# Editing a minibinder against a Pseudomonadota helicase

The binder covered a mostly helical surface of a Pseudomonadota helicase, where hydrophobic side chains lay among charged ones beside a short strand and loop. The target sequence may represent a single domain.

Target sequence: MLKFKFLLWALTKLLQRAIKKNPGCAKFVNGKSLVFQIRTEDGVGRYFTVANGKIKSAAGLTQKPAFTLSFRNAERGFAILSAKDSKDEFLTGLRTGDLKISGDFVEVMWFQGLTEYLQPAKDPAQVFSRRLASCGCRSSRFGRRGAAWRAGC

Starting binder, 91 residues: NRSEEELREEIIRLMDYMILNIEQSGKPVKEVEFSERTVEMVREWLREAEKMKNKRLEKAARIMLGLAKGDEAALEEARKILEELVEEELQ

Structure prediction before any mutation:
């Protein structure tokens, strides 16, 4: 609800900061030109414009976005977008129906990569490594290379 | 310059997205559109897999091209090879 609207507004500000402060993020955005939107099934949403090395957004929906992320409701949208491992959560959301994606999946994958510049602790872990690490293994070297799981997860 | 593992992960992710999008749509494969950018990226992955001489990744890329062209038979092939690729990733 209000948390979801605030999250989308905050996401815009965080991306703008990352582009300004992180040359890798600026390069990642450089040359991109698209409009995408993020919404709930009940119509709450925001559309984002990426152009000229910058991103901005506005409340509401647009007519011809490159892709749309549509969440079942605001709570599921908040949970998925705020998750530490966006790759896993997007796929899980698709499998459960909490997330529906329309449009260009290459741009969706680009967007996932962009959001990982917002994660303070690490690069996106290998989906394999992150999935196994989430089973409760606390000091898992496996999560770094995907090779040596500790017994007894 | 990417590793075989990195390419496998990307192929698994996109194939999973393509399959789920088709299944959630409830439409025939030929009625689900994928962008030219998606097709071009898969062609690049096929070339990378060929350079690596990894026949399973080559096959996966060709199946994804079939999905993008609306080949209904490619959907079942995609489900099967995705399972195989995920099993390899877990080993």
């Amino acid at each position: 609800m209000l948390k979801f609207k605030f999250l989308l507004w905050a996401l815009t500000k965080l991306l703008q900061r990352a582009i300004k402060k992180n040359p890798g993020c600026a390069k990642f955005v450089n040359g991109k030109s698209l409009v995408f939107q993020i919404r709930t099934e009940d119509g709450v949403g925001r559309y984002f414009t990426v152009a000229n090395g910058k991103i901005k957004s506005a409340a509401g929906l647009t007519q011809k976005p490159a892709f749309t992320l549509s969440f079942r409701n605001a709570e599921r949208g908040f949970a998925i977008l705020s998750a530490k491992d966006s790759k896993d959560e997007f796929l899980t959301g698709l499998r459960t129906g909490d997330l529906k994606i329309s449009g260009d999946f290459v741009e969706v994958m680009w967007f996932q990569g962009l959001t990982e510049y917002l994660q303070p602790a690490k690069d996106p872990a290998q989906v394999f490594s992150r999935r196994l690490a989430s089973c409760g293994c606390r000091s898992s070297r496996f999560g770094r290379r995907g090779a040596a799981w500790r017994a007894g997860c | 310059n990417r590793s075989e593992e990195e390419l496998r992960e990307e192929i698994i992710r996109l194939m999973d997205y393509m399959i789920l999008n088709i299944e959630q749509s409830g439409k025939p494969v030929k009625e689900v559109e994928f962008s030219e950018r998606t097709v071009e990226m898969v062609r690049e992955w096929l070339r990378e897999a060929e350079k690596m001489k990894n026949k399973r990744l080559e096959k996966a890329a060709r199946i994804m091209l079939g999905l993008a062209k609306g080949d209904e038979a490619a959907l079942e092939e995609a489900r099967k090879i995705l399972e195989e690729l995920v099993e390899e990733e877990l080993q």

All structures and outcomes here were computed predictions, and none was tested by experiment. A script chose the edits and applied each set to the baseline, the best design up to that point.

## Design 1: R37N and E87A

Binder Arg37, in helix 2, formed a salt bridge with target Glu107, while Glu87, in helix 4, had no steady contact. Our model suggested that R37N with E87A enhanced recognition of the target, and both edits were kept.

Asn37 hydrogen-bonded to target Asp104 and Glu107. Its short amide probably suited this acidic edge, although neither edit was tested alone.

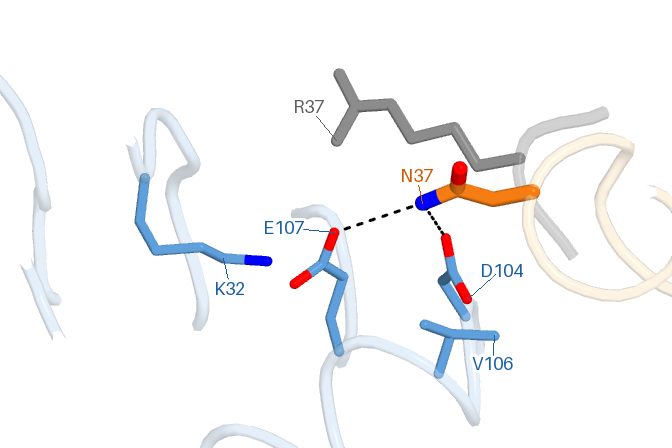
R37N, with the old side chain in gray, the new one in orange, and target Asp104, Val106 and Glu107 in blue. Here and below, any dashes link polar atoms that lie close in one sampled model; some don't hold up in repeat predictions, and the text doesn't count them.

## Design 2: Y17M and N21T

In binder helix 1, Tyr17 lay against target Phe90, Leu91, Leu94, Ile101, Phe105 and Met109. Binder Asn21 touched Phe105 and hydrogen-bonded to the Ile101 backbone. Owing to Y17M and N21T, the predicted complex strengthened, and this became the baseline.

Met17 retained only target Met109, and Thr21 only Phe105. However, the binder shifted, bringing its Leu14 against Phe105 and its Trp45 against Met109. Slimmer side chains may have let these neighbors reach the hydrophobic patch.

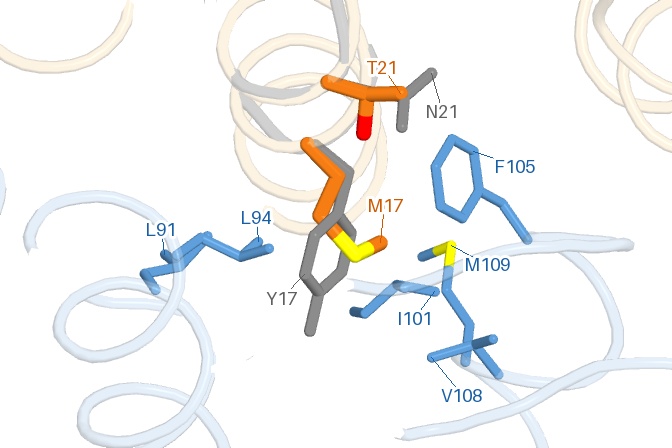
Y17M and N21T near target Leu94, Phe105 and Met109, with the old binder laid onto the new pose.

## Design 3: D16L, T21H and F34Y

Binder Asp16, in helix 1, touched target Leu91 and formed a salt bridge with Arg95. Binder Thr21 and the loop residue Phe34 both met target Phe105. Curator note — with D16L, T21H and F34Y in place, the binder was predicted to bind far worse. The baseline stood.

Leu16 kept the Leu91 contact but lost the salt bridge, while His21 and Tyr34 still met Phe105. The lost charge pair or the larger polar groups beside that ring could have been responsible.

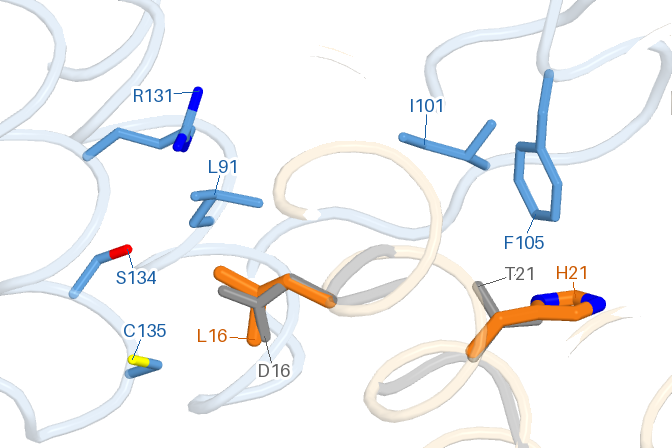
D16L and T21H near target Leu91, Ile101 and Phe105, with the old binder laid onto the new pose.

## Design 4: M17L and L20Y

In binder helix 1, Met17 rested on target Met109, and Leu20 on target Leu94 and Arg95. Consider M17L with L20Y, which greatly worsened predicted binding and was discarded.

The binder could not be placed reliably, so new contacts were unknown. Branched leucine may have fitted poorly where flexible methionine had sat, but this design alone could not separate the edits.

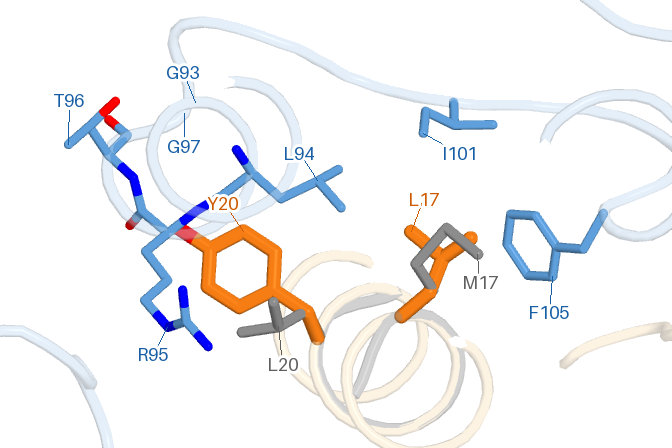
M17L and L20Y laid onto the earlier pose, near target Leu94, Arg95 and Phe105.

## Design 5: M17V and Q24D

Binder Met17 touched target Met109, and Gln24, farther along helix 1, hydrogen-bonded to the target backbone at Leu94 and Leu99. Our model suggested that M17V with Q24D severely hindered recognition, and neither edit was kept.

No trustworthy arrangement emerged. Both replacements were shorter and may have failed to reach their partners. Valine also favors helices less, and aspartate cannot donate hydrogen bonds as glutamine does.

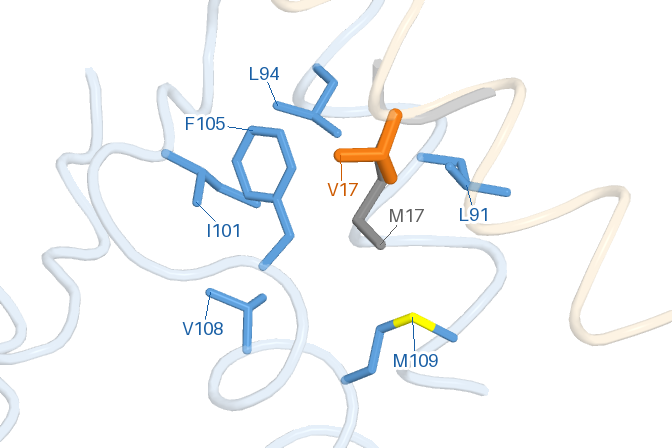
M17V with target Leu94, Phe105 and Met109.

## Design 6: L14S and D16G

Binder Leu14, in helix 1, nestled against target Phe105 and Met109, while binder Asp16 met target Leu91 and paired with Arg95. Owing to L14S and D16G, the modelled complex weakened sharply, and the baseline was retained.

The binder's position became uncertain. Serine probably gave up hydrophobic contact, and glycine, which cannot form the salt bridge, may also have loosened the helix.

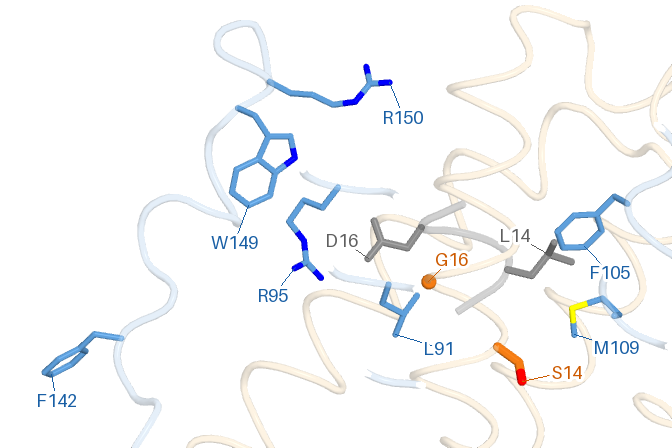
L14S and D16G with target Leu91, Arg95, Phe105 and Met109.

## Design 7: L20Y

Binder Leu20 sat against target Leu94 and Arg95. Curator note — with L20Y alone in place, the binder was expected to bind better, and the edit joined the baseline.

Tyr20 kept both contacts and hydrogen-bonded to Arg95, while binder Met17 gained target Phe105. A ring with a polar tip plausibly suited this partly hydrophobic, partly charged border. Design 4 differed only by M17L, which implicated that edit in the earlier loss, at least alongside Tyr20.

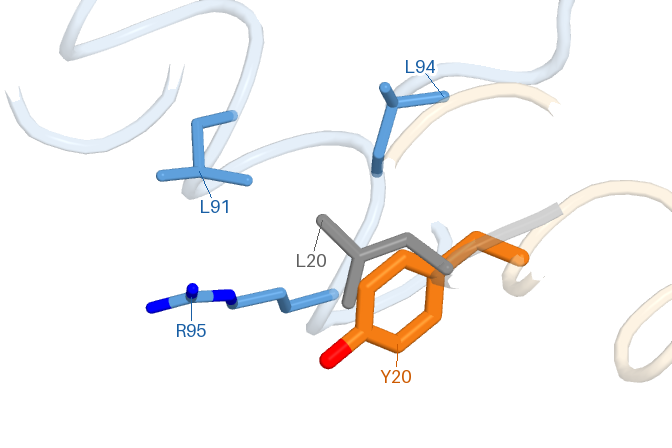
L20Y with target Leu91, Leu94 and Arg95.

## Design 8: S35T and E89A

Binder Ser35, in the loop before helix 2, hydrogen-bonded to target Asp104. Glu89, in binder helix 4, had no lasting target partner. Consider S35T with E89A, which improved predicted binding. Both were carried forward.

Thr35 kept the hydrogen bond and also pressed against Asp104. Its extra methyl group may have tightened the fit, though E89A could have contributed.

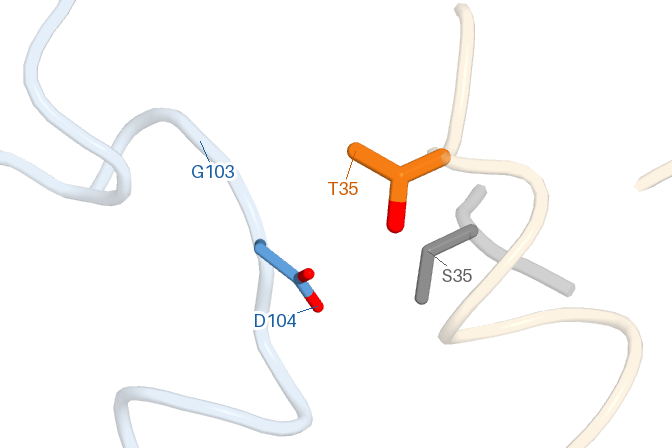
S35T with target Gly103 and Asp104.

## Design 9: T38M and Q91E

Binder Thr38, in helix 2, grazed target Asp104, Phe105 and Val106, and the binder's terminal Gln91 made no steady contact. Our model suggested that T38M with Q91E strongly hindered recognition, so both were dropped.

Met38 brushed only Phe105 and Val106, and Glu91 stayed unengaged. The contacts did not explain so large a loss, though methionine may have been too long for this spot.

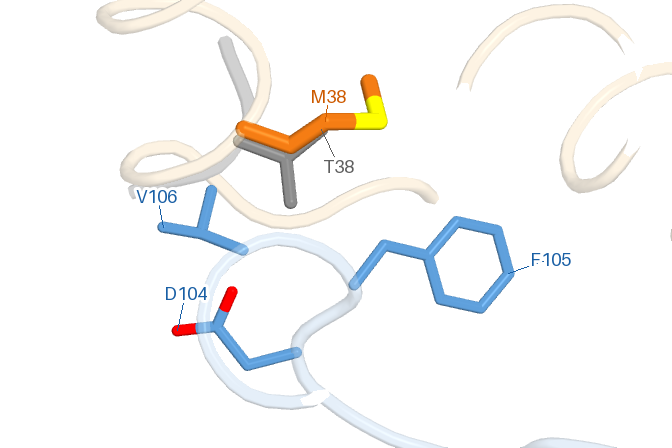
T38M with target Asp104, Phe105 and Val106.

## Design 10: E83R

Binder Glu83, in helix 4, had no persistent contact with the target. With E83R, the predicted complex stayed about as strong as before, and the baseline was unchanged.

Arg83 found no steady partner either, which was probably why reversing the charge mattered little.

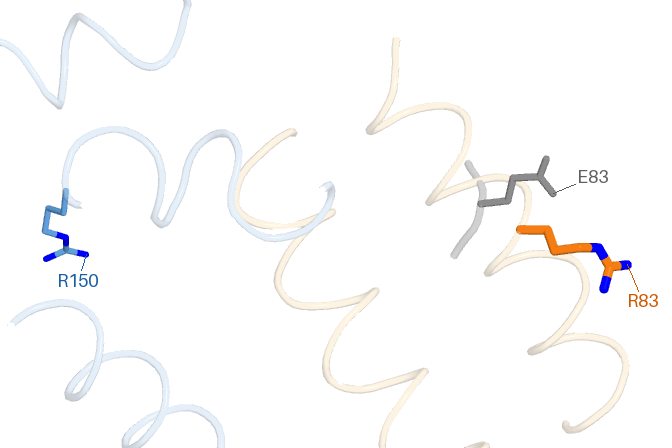
E83R with target Arg150.

## Design 11: E84V and A89V

Binder Glu84 and Ala89, both in helix 4, lay outside the stable interface. Curator note — with E84V and A89V in place, the binder was predicted to bind about the same. Neither was adopted.

The valines made no lasting target contact, so their added hydrophobic surface apparently went unused.

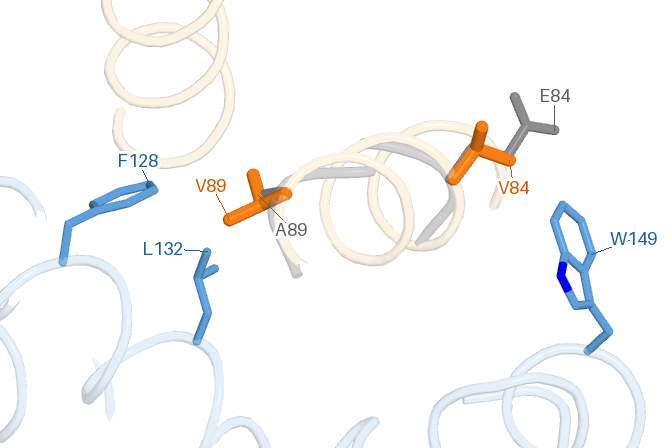
E84V and A89V with target Phe128, Leu132 and Trp149, the old binder laid onto the new pose.

## Design 12: M17V and Q24Y

Binder Met17 by now touched target Ile101, Phe105, Val108 and Met109. Binder Gln24 hydrogen-bonded to the target backbone at Leu94 and Leu99 and leaned on Lys100. Consider M17V with Q24Y, which made computed binding far worse and left the baseline in place.

No dependable pose was found. Sharing M17V with design 5 cast suspicion on valine, but both designs also removed Gln24, whose backbone bonds may have mattered as much.

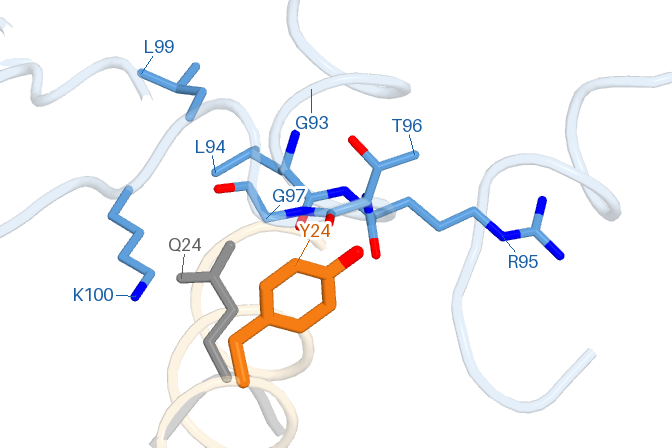
Q24Y laid onto the earlier pose, near target Leu94, Leu99 and Lys100.

## Design 13: Y20N and E83Q

Binder Tyr20 lay against target Leu94 and Arg95, now without its hydrogen bond, and binder Glu83 remained unengaged. Our model suggested that Y20N with E83Q had little effect on recognition, and the baseline stood.

Asn20 kept both contacts, and Gln83 gained none. Position 20 therefore seemed not to require a ring, and a polar group may have been what tyrosine and asparagine both offered.

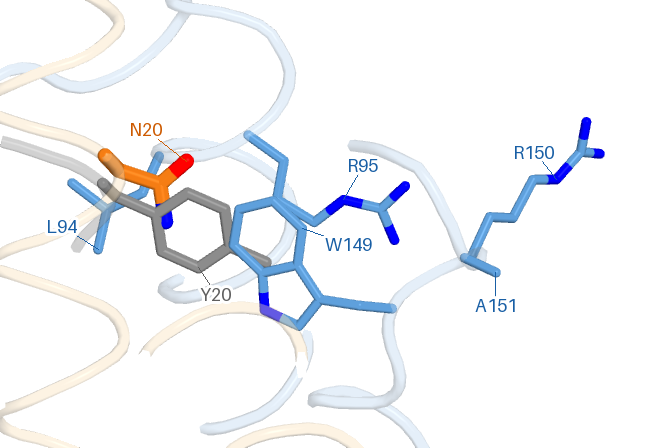
Y20N with target Leu94 and Arg95.

## Design 14: E10D and L90I

Binder Glu10, in helix 1, touched target Met109, while Leu90, in helix 4, skimmed target Arg138. After E10D and L90I, the modelled complex held about as well as before, and the edits were not kept.

Asp10 still reached Met109, and Ile90 brushed target Cys137 instead. Both swaps conserved side-chain chemistry, which likely accounted for the similar result.

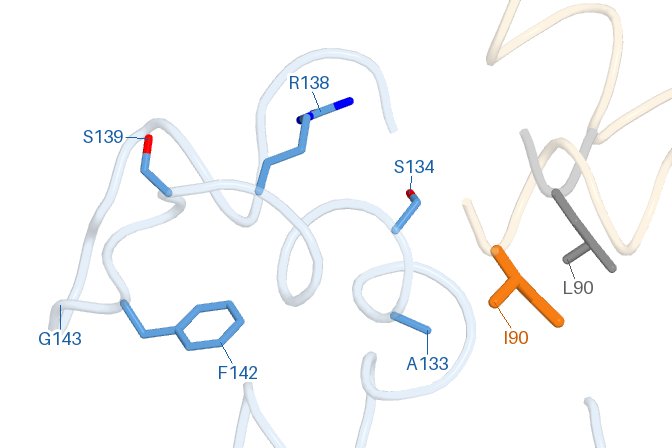
L90I with target Ser134, Arg138 and Phe142.

## Design 15: D16K, M41I and K59R

Binder Asp16 now only grazed target Leu91 and no longer paired with Arg95. Met41, in binder helix 2, rested on target Val106, and Lys59, in helix 3, had no steady contact. Curator note — with D16K, M41I and K59R in place, the binder was predicted to bind better, and all three were kept.

Lys16 settled against Leu91, Ile41 stayed on Val106, and Arg59 remained unengaged. Binder Met17 gained target Leu94 but lost Ile101 and Val108. Lysine's long hydrocarbon stem may have covered Leu91 better, although no edit was isolated.

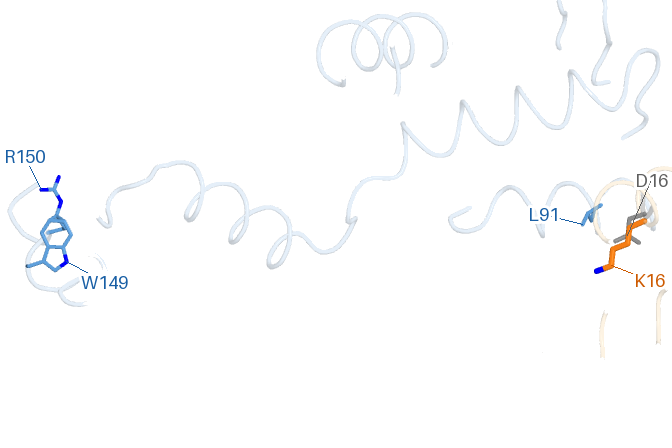
D16K with target Leu91, Trp149 and Arg150.

## The resulting binder

Design 15 was the best overall, with a confidently modelled interface and far better predicted binding than the start. It carried D16K, Y17M, L20Y, N21T, S35T, R37N, M41I, K59R, E87A and E89A.

Final sequence: NRSEEELREEIIRLMKMMIYTIEQSGKPVKEVEFTENTVEIVREWLREAEKMKNKRLERAARIMLGLAKGDEAALEEARKILEELVAEALQ

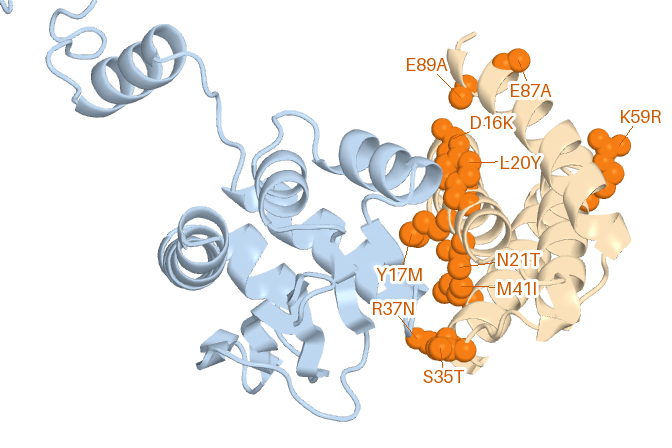
The whole final complex, with the target in pale blue, the binder in pale orange, and side chains that differ from the start as orange spheres.

## What the predictions favored

The predictions favored hydrophobic cover for target Phe105 and Met109. Binder Leu14 and Met17 reached both, supported by binder Met18, Thr21 and Phe34 at Phe105 and by binder Trp45 at Met109. Flexible methionine appeared to suit position 17, and binder Ile41 covered target Val106.

At the rim, they favored side chains combining contact surface with a polar group: binder Lys16 at target Leu91, and tyrosine or asparagine at binder position 20 beside target Leu94 and Arg95. Binder Gln24 supplied an amide to the target backbone, while the compact, neutral Thr35 and Asn37 met target Asp104.

They disfavored leucine at binder position 17. Large predicted losses also accompanied valine there, serine at 14, leucine or glycine at 16, replacement of Gln24, and larger residues at 21, 34 or 38, although all of these came in combined edits. Edits confined to helix 4 made little difference, so the predictions favored preserving the contact face of helix 1, the following loop and helix 2.